Side-chain recognition in a minibinder for a PilT domain protein

The target is a bacterial PilT protein domain protein.

Target sequence: MRVLIDTHALIWFCEGNPSLSATARAAMEDAANERCVSHASAWEVAIKLSLGKLQIQGGYQMLFPGVLDANGFALLPPSVAHYQALIPLPRHHGDPFDRLIIAQAQVEGLTIVTCDTAFAAYGVPLLW

Starting binder sequence: MVTQKEYYERVQKLIKEILELLGNEGITVRTEMDGERSIAEVMEGDRQLLAQRGKNPEDALKKLLKVVREMVQ

The predicted pose of the binder on its target:
Amino acid sequence: MRVLIDTHALIWFCEGNPSLSATARAAMEDAANERCVSHASAWEVAIKLSLGKLQIQGGYQMLFPGVLDANGFALLPPSVAHYQALIPLPRHHGDPFDRLIIAQAQVEGLTIVTCDTAFAAYGVPLLW
Amino acid sequence: MVTQKEYYERVQKLIKEILELLGNEGITVRTEMDGERSIAEVMEGDRQLLAQRGKNPEDALKKLLKVVREMVQ
Repeated sequence: MRVLIDTHALIWFCEGNPSLSATARAAMEDAANERCVSHASAWEVAIKLSLGKLQIQGGYQMLFPGVLDANGFALLPPSVAHYQALIPLPRHHGDPFDRLIIAQAQVEGLTIVTCDTAFAAYGVPLLW
Repeated sequence: MVTQKEYYERVQKLIKEILELLGNEGITVRTEMDGERSIAEVMEGDRQLLAQRGKNPEDALKKLLKVVREMVQ
């Protein structure tokens, strides 16, 4: 299976937080899966740290790239094709980070690991 | 699977091993980003004594530890 992990799922995984569903955790832990994290999530985490809304002991580098590398998560940069898919995207979801994640999943054929039911309107496979 | 807490603990263990081998008061070991790479450094105040680059903090520290081990043989 090929999955794109959303920002909340990533944060909860890194925290060992029980809010991450058992299904999502199993998919993220399964080394047979191709497990991706968007640059959009990396950017959103950096913003939260800058605003003091998130803390990472040892700093940003412990997560990006530290935890990602330790778990075999691939960081997925945006491409022109992703931006082209973003432009006509219906406005069911307004968050620019999440909109880029949705566009990337559509272009790359990825299942999104997310609990956000607003993603369902886009017809992308979801896992939770 | 490796949580943020578990990763941080791995990094701190490597730092402690390096400090134990050097045996010096007044030195520190740190990691920082250097572009897309990590750098692990032995510092004395603002003076860099040693540095190694890696793909992430753990990798950079492992390379630094290897250099330190060779120095103290």

All structures and binding effects described here are predicted by computation, and none has been measured.

In the first round, the mutation M33F gives a stronger predicted binder than the starting design. On the binder's first strand, methionine lies against target Q61 and P65, whereas phenylalanine keeps only P65. The contacts alone do not explain the gain, though a rigid aromatic face may fit the proline ring better than a flexible chain does. The variant becomes the running best.

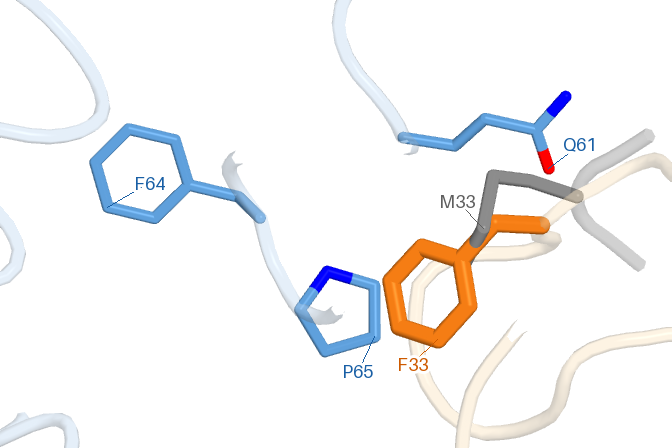
M33F beside target Q61, F64 and P65, with the old side chain in gray, the new one in orange and target residues in blue. The close-ups each come from a single predicted structure, whose polar contacts are dashed; the description keeps to bonds found in a majority of the models.

As far as binding the target goes, N56R is predicted to be highly detrimental. The asparagine, in the loop before the binder's second helix, rests against target D69 and hydrogen-bonds to it. Arginine could in principle pair with that carboxylate, yet the variant cannot be placed reliably on the target. The site may lack room for so long a side chain, and N56 stays.

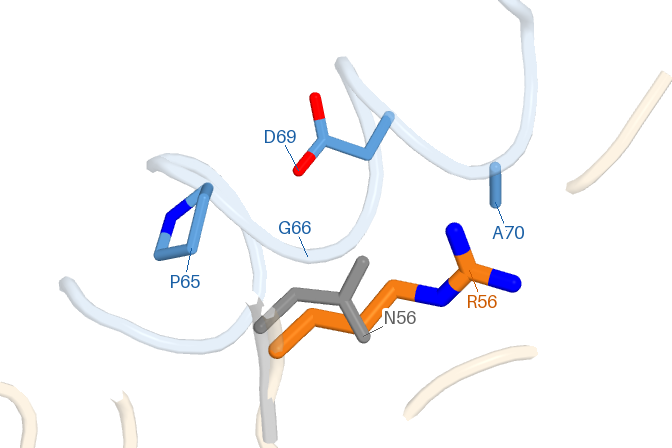
N56R with target P65, G66, D69 and A70.

With Y7N introduced, the computed affinity falls sharply. From the binder's first helix, the tyrosine spreads across target M62, G66, V67 and A70, a largely nonpolar patch where the glycine leaves space for a ring. Asparagine is short and polar, probably a poor cover for this surface, and the modelled complex becomes uncertain. The mutation is dropped.

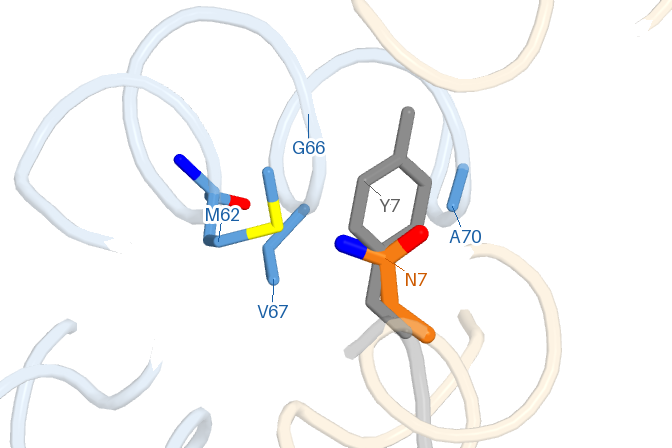
Y7N laid onto the earlier design's pose, with target M62, G66, V67 and A70.

The prediction for Y8S is severely impaired binding. This neighboring tyrosine on the binder helix contacts target Q57, G58 and M62. Serine retains a hydroxyl but has neither the reach nor the flat face of the ring. Their loss may be why no dependable binding arrangement emerges, and Y8 is kept.

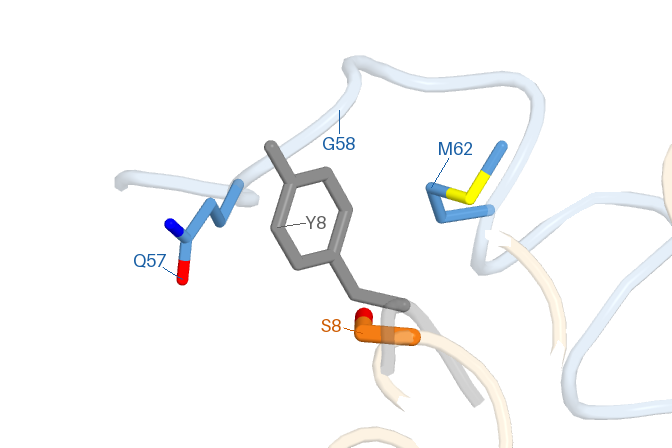
Y8S laid onto the earlier design's pose, with target Q57, G58 and M62.

As a variant of the running best, T3G is expected to be a far weaker binder. The threonine, in the binder's N-terminal loop, only grazes target F13, C14, G16 and V67, so lost contact hardly explains why the variant's placement becomes doubtful. Glycine may loosen the backbone between binder V2 and Q4, which hydrogen-bond to the target in the starting design. Threonine remains.

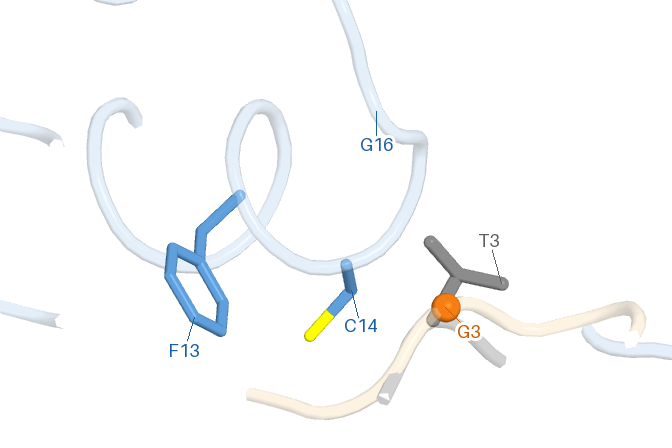
T3G laid onto the earlier design's pose, with target F13, C14 and G16.

At the same position, T3V is computed to be strongly detrimental to binding, and is set aside. Valine has nearly the shape of threonine, with a methyl in place of the hydroxyl, yet the light contacts again give way to an uncertain complex. Both replacements lack that hydroxyl, which suggests a structural role for it, perhaps in capping the start of the binder's first helix.

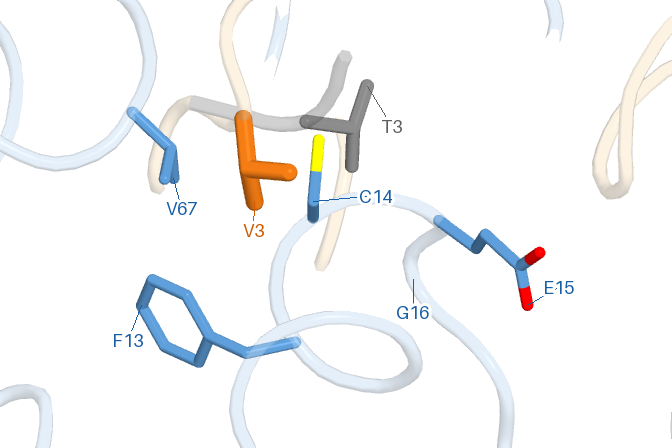
T3V with target F13, C14, E15, G16 and V67.

With M1L introduced, the predicted affinity holds about steady. At the binder's N-terminus, leucine meets target F13 and E29 just as methionine does. Either of these similarly sized nonpolar side chains appears to serve, and the running best keeps M1.

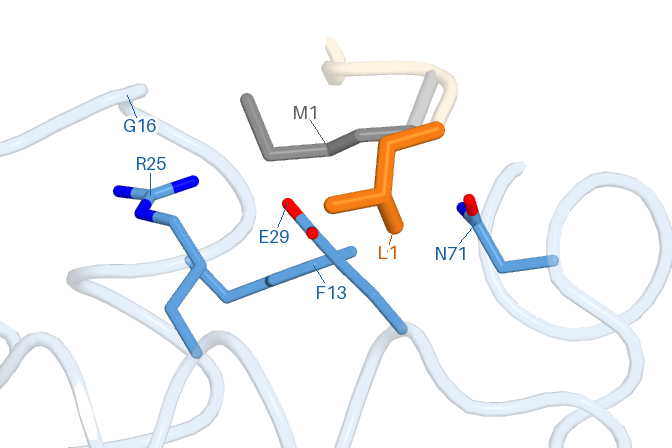
M1L with target F13, G16, R25, E29 and N71.

Modelling of F33A indicates impaired binding. Alanine gives up the ring's contact with target P65 and only brushes target Q61, and binder P57 loses its own contact with P65 as well. Bulk at this strand position thus seems both to cover the target proline and to help seat another part of the binder against it. F33 is retained.

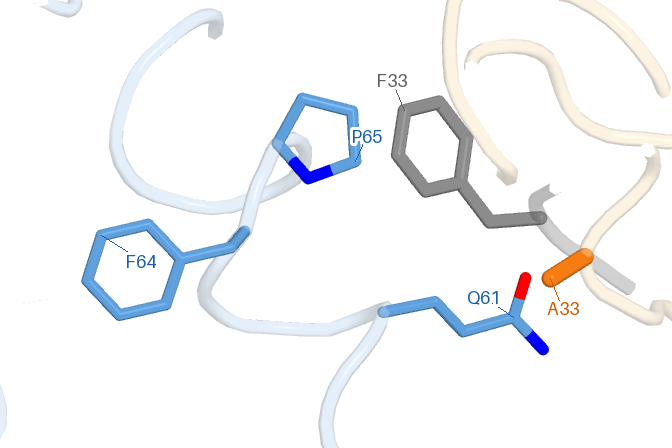
F33A with target Q61, F64 and P65.

In the next round, Y8Q makes a much weaker predicted binder than the running best and is discarded. Where tyrosine lies along target Q57, G58 and M62, glutamine yields no trustworthy geometry. It is longer than serine and also offers hydrogen bonds, so the likely shortcoming of both is the absence of a broad ring surface to lay over the target loop.

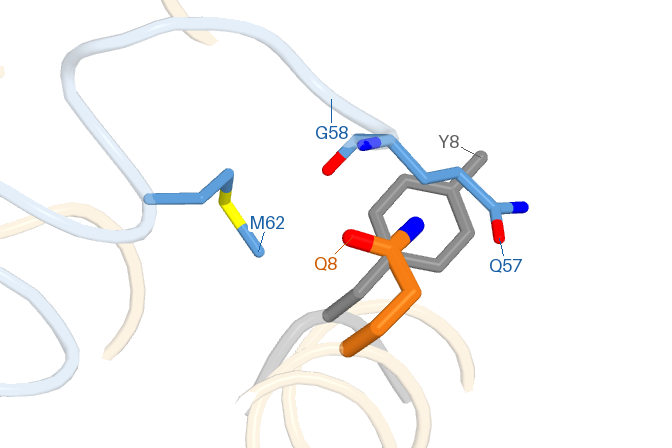
Y8Q with target Q57, G58 and M62.

For binding to the target, N56L is modelled as very detrimental. Leucine cannot reproduce the asparagine's hydrogen bond to target D69, and the binder's position is left unresolved. Since a charged and a nonpolar replacement both fare badly, their common problem may be bulk in a confined loop. The running best is unchanged.

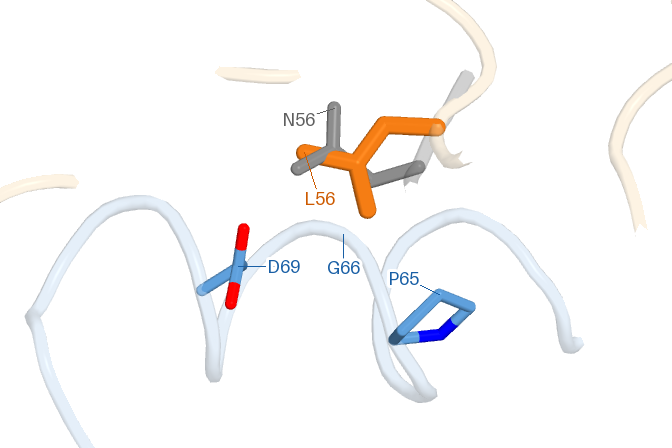
N56L with target P65, G66 and D69.

With N56A introduced, the computed affinity rises. Alanine also forfeits the hydrogen bond, but it nestles against target P65 and D69, and the adjacent binder residue K55 now contacts D69 and forms a salt bridge with it. The asparagine's hydrogen bond is therefore dispensable. A preference for a small side chain, letting the loop settle against the target helix, would fit all the residues tried here. N56A joins M33F in the running best.

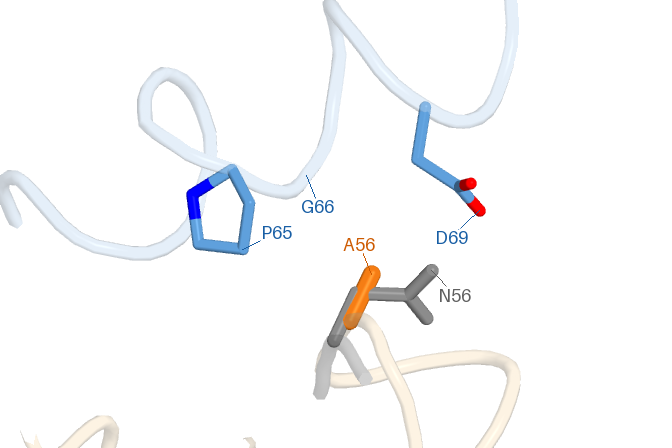
N56A with target P65, G66 and D69.

The prediction for K55S is essentially unaltered binding. In this binder loop, serine replaces the lysine's contact and salt bridge with a hydrogen bond to the same target residue, D69. The carboxylate seems to accept a neutral donor about as well as a charged one, which cautions against crediting the previous gain to the salt bridge alone. K55 stays.

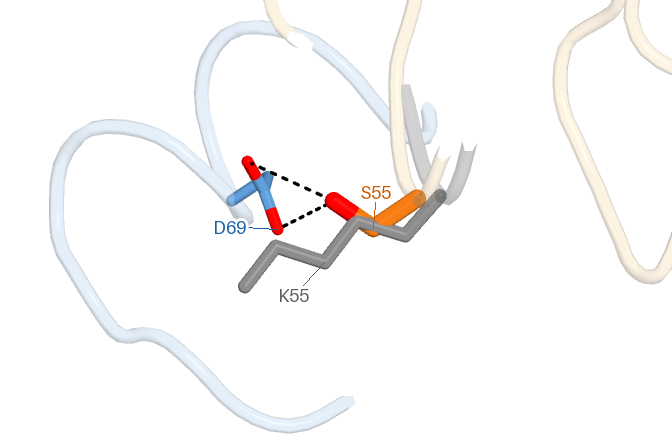
K55S with target D69.

As a variant of the running best, Q4L is a stronger predicted binder. At the start of the binder's first helix, glutamine touches target C14, I56, Q57 and V67 and hydrogen-bonds to the Q57 backbone. Leucine lets go of Q57, keeps the others and adds target M62 and L63, while the bond between its own backbone and that of C14 persists. Elsewhere, binder T3 settles against C14 and binder Y8 loses contact with M62. The pocket is mostly nonpolar, so filling it with hydrocarbon plausibly outweighs the lost hydrogen bond. Q4L is carried forward.

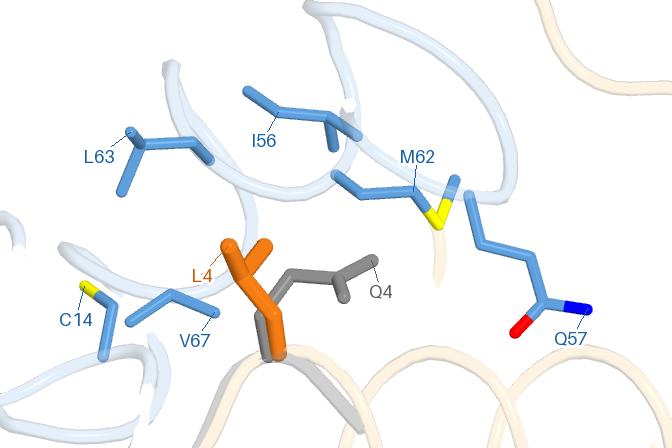
Q4L with target C14, I56, Q57, M62, L63 and V67.

As far as predicted binding goes, Q12E is roughly neutral. Farther along the binder's first helix, neither glutamine nor glutamate makes lasting contact with the target, so the added negative charge has no evident partner or opponent there. The mutation is not adopted.

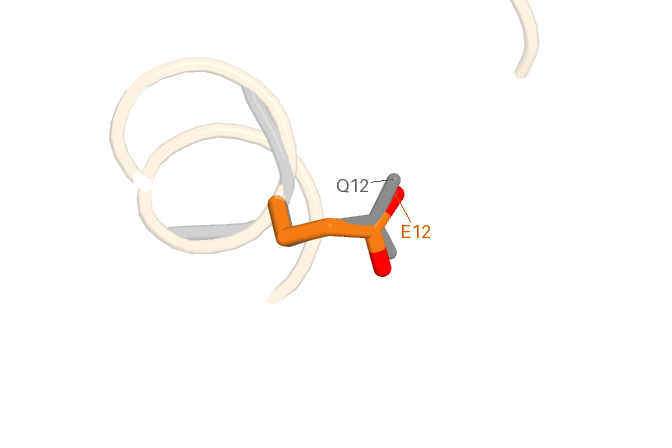
Q12E, with no target residue near enough to be drawn.

With D59E introduced, the expected affinity stays about level. The mutation lengthens an acidic side chain on the binder's second helix by one methylene, and neither form consistently reaches the target. The running best keeps D59.

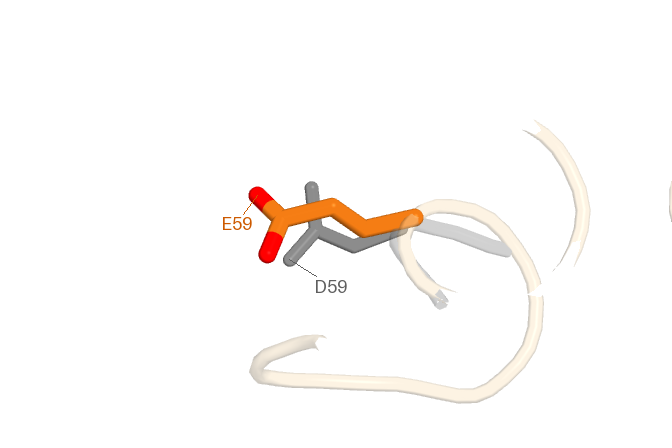
D59E, with no target residue close enough to appear.

Modelling of Y7V points to impaired binding, and tyrosine is retained. Valine preserves the binder helix's contacts with target M62, G66 and V67 but no longer reaches A70. The setback is milder than with asparagine, although that mutation is made in an earlier design. Together they suggest that nonpolar character keeps this position seated, while a large ring is better able to span the whole patch.

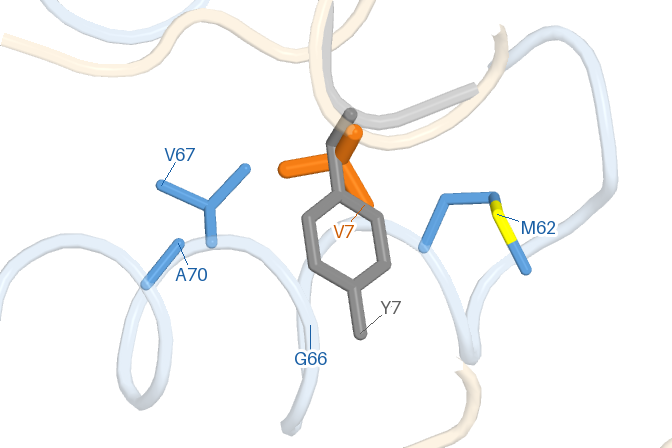
Y7V with target M62, G66, V67 and A70.

The best design overall is Q4L/M33F/N56A. It is predicted to bind far better than the starting design, and its interface is modelled with confidence.

Final binder sequence: MVTLKEYYERVQKLIKEILELLGNEGITVRTEFDGERSIAEVMEGDRQLLAQRGKAPEDALKKLLKVVREMVQ

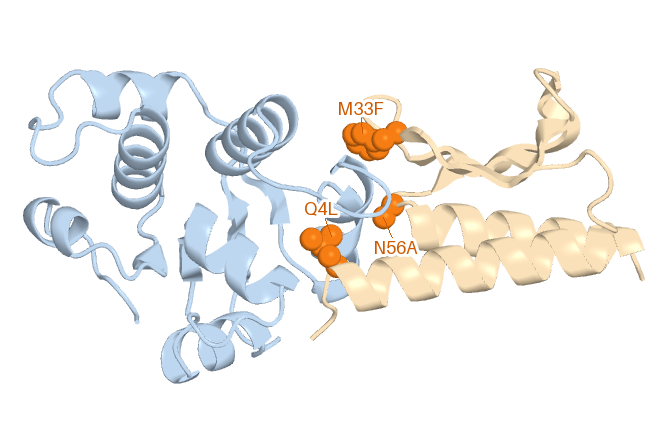
The whole final complex, with the target in pale blue, the binder in pale orange and the side chains changed by Q4L/M33F/N56A as orange spheres.

For this target, the predictions favor a binder whose first helix covers the nonpolar surface around target M62 and V67. That means leucine at binder position 4, in the pocket that also includes target C14, I56 and L63, tyrosine at 7 reaching to target A70, and tyrosine at 8 over target Q57 and G58. Around target P65, they favor an aromatic ring at binder position 33 and a small residue at 56, next to P57. Binder V2, V11 and T31 also contact the target, but their preferences are untested.

There is latitude at binder position 1 for methionine or leucine, at 55 for lysine or serine as the partner of target D69, and at 12 and 59 for glutamate away from the interface. The changes to avoid in the binder, on these predictions, are smaller nonaromatic residues at 7 and 8, truncation to alanine at 33, bulky side chains at 56, and loss of the threonine at 3, which appears to matter far more than its modest contact would suggest.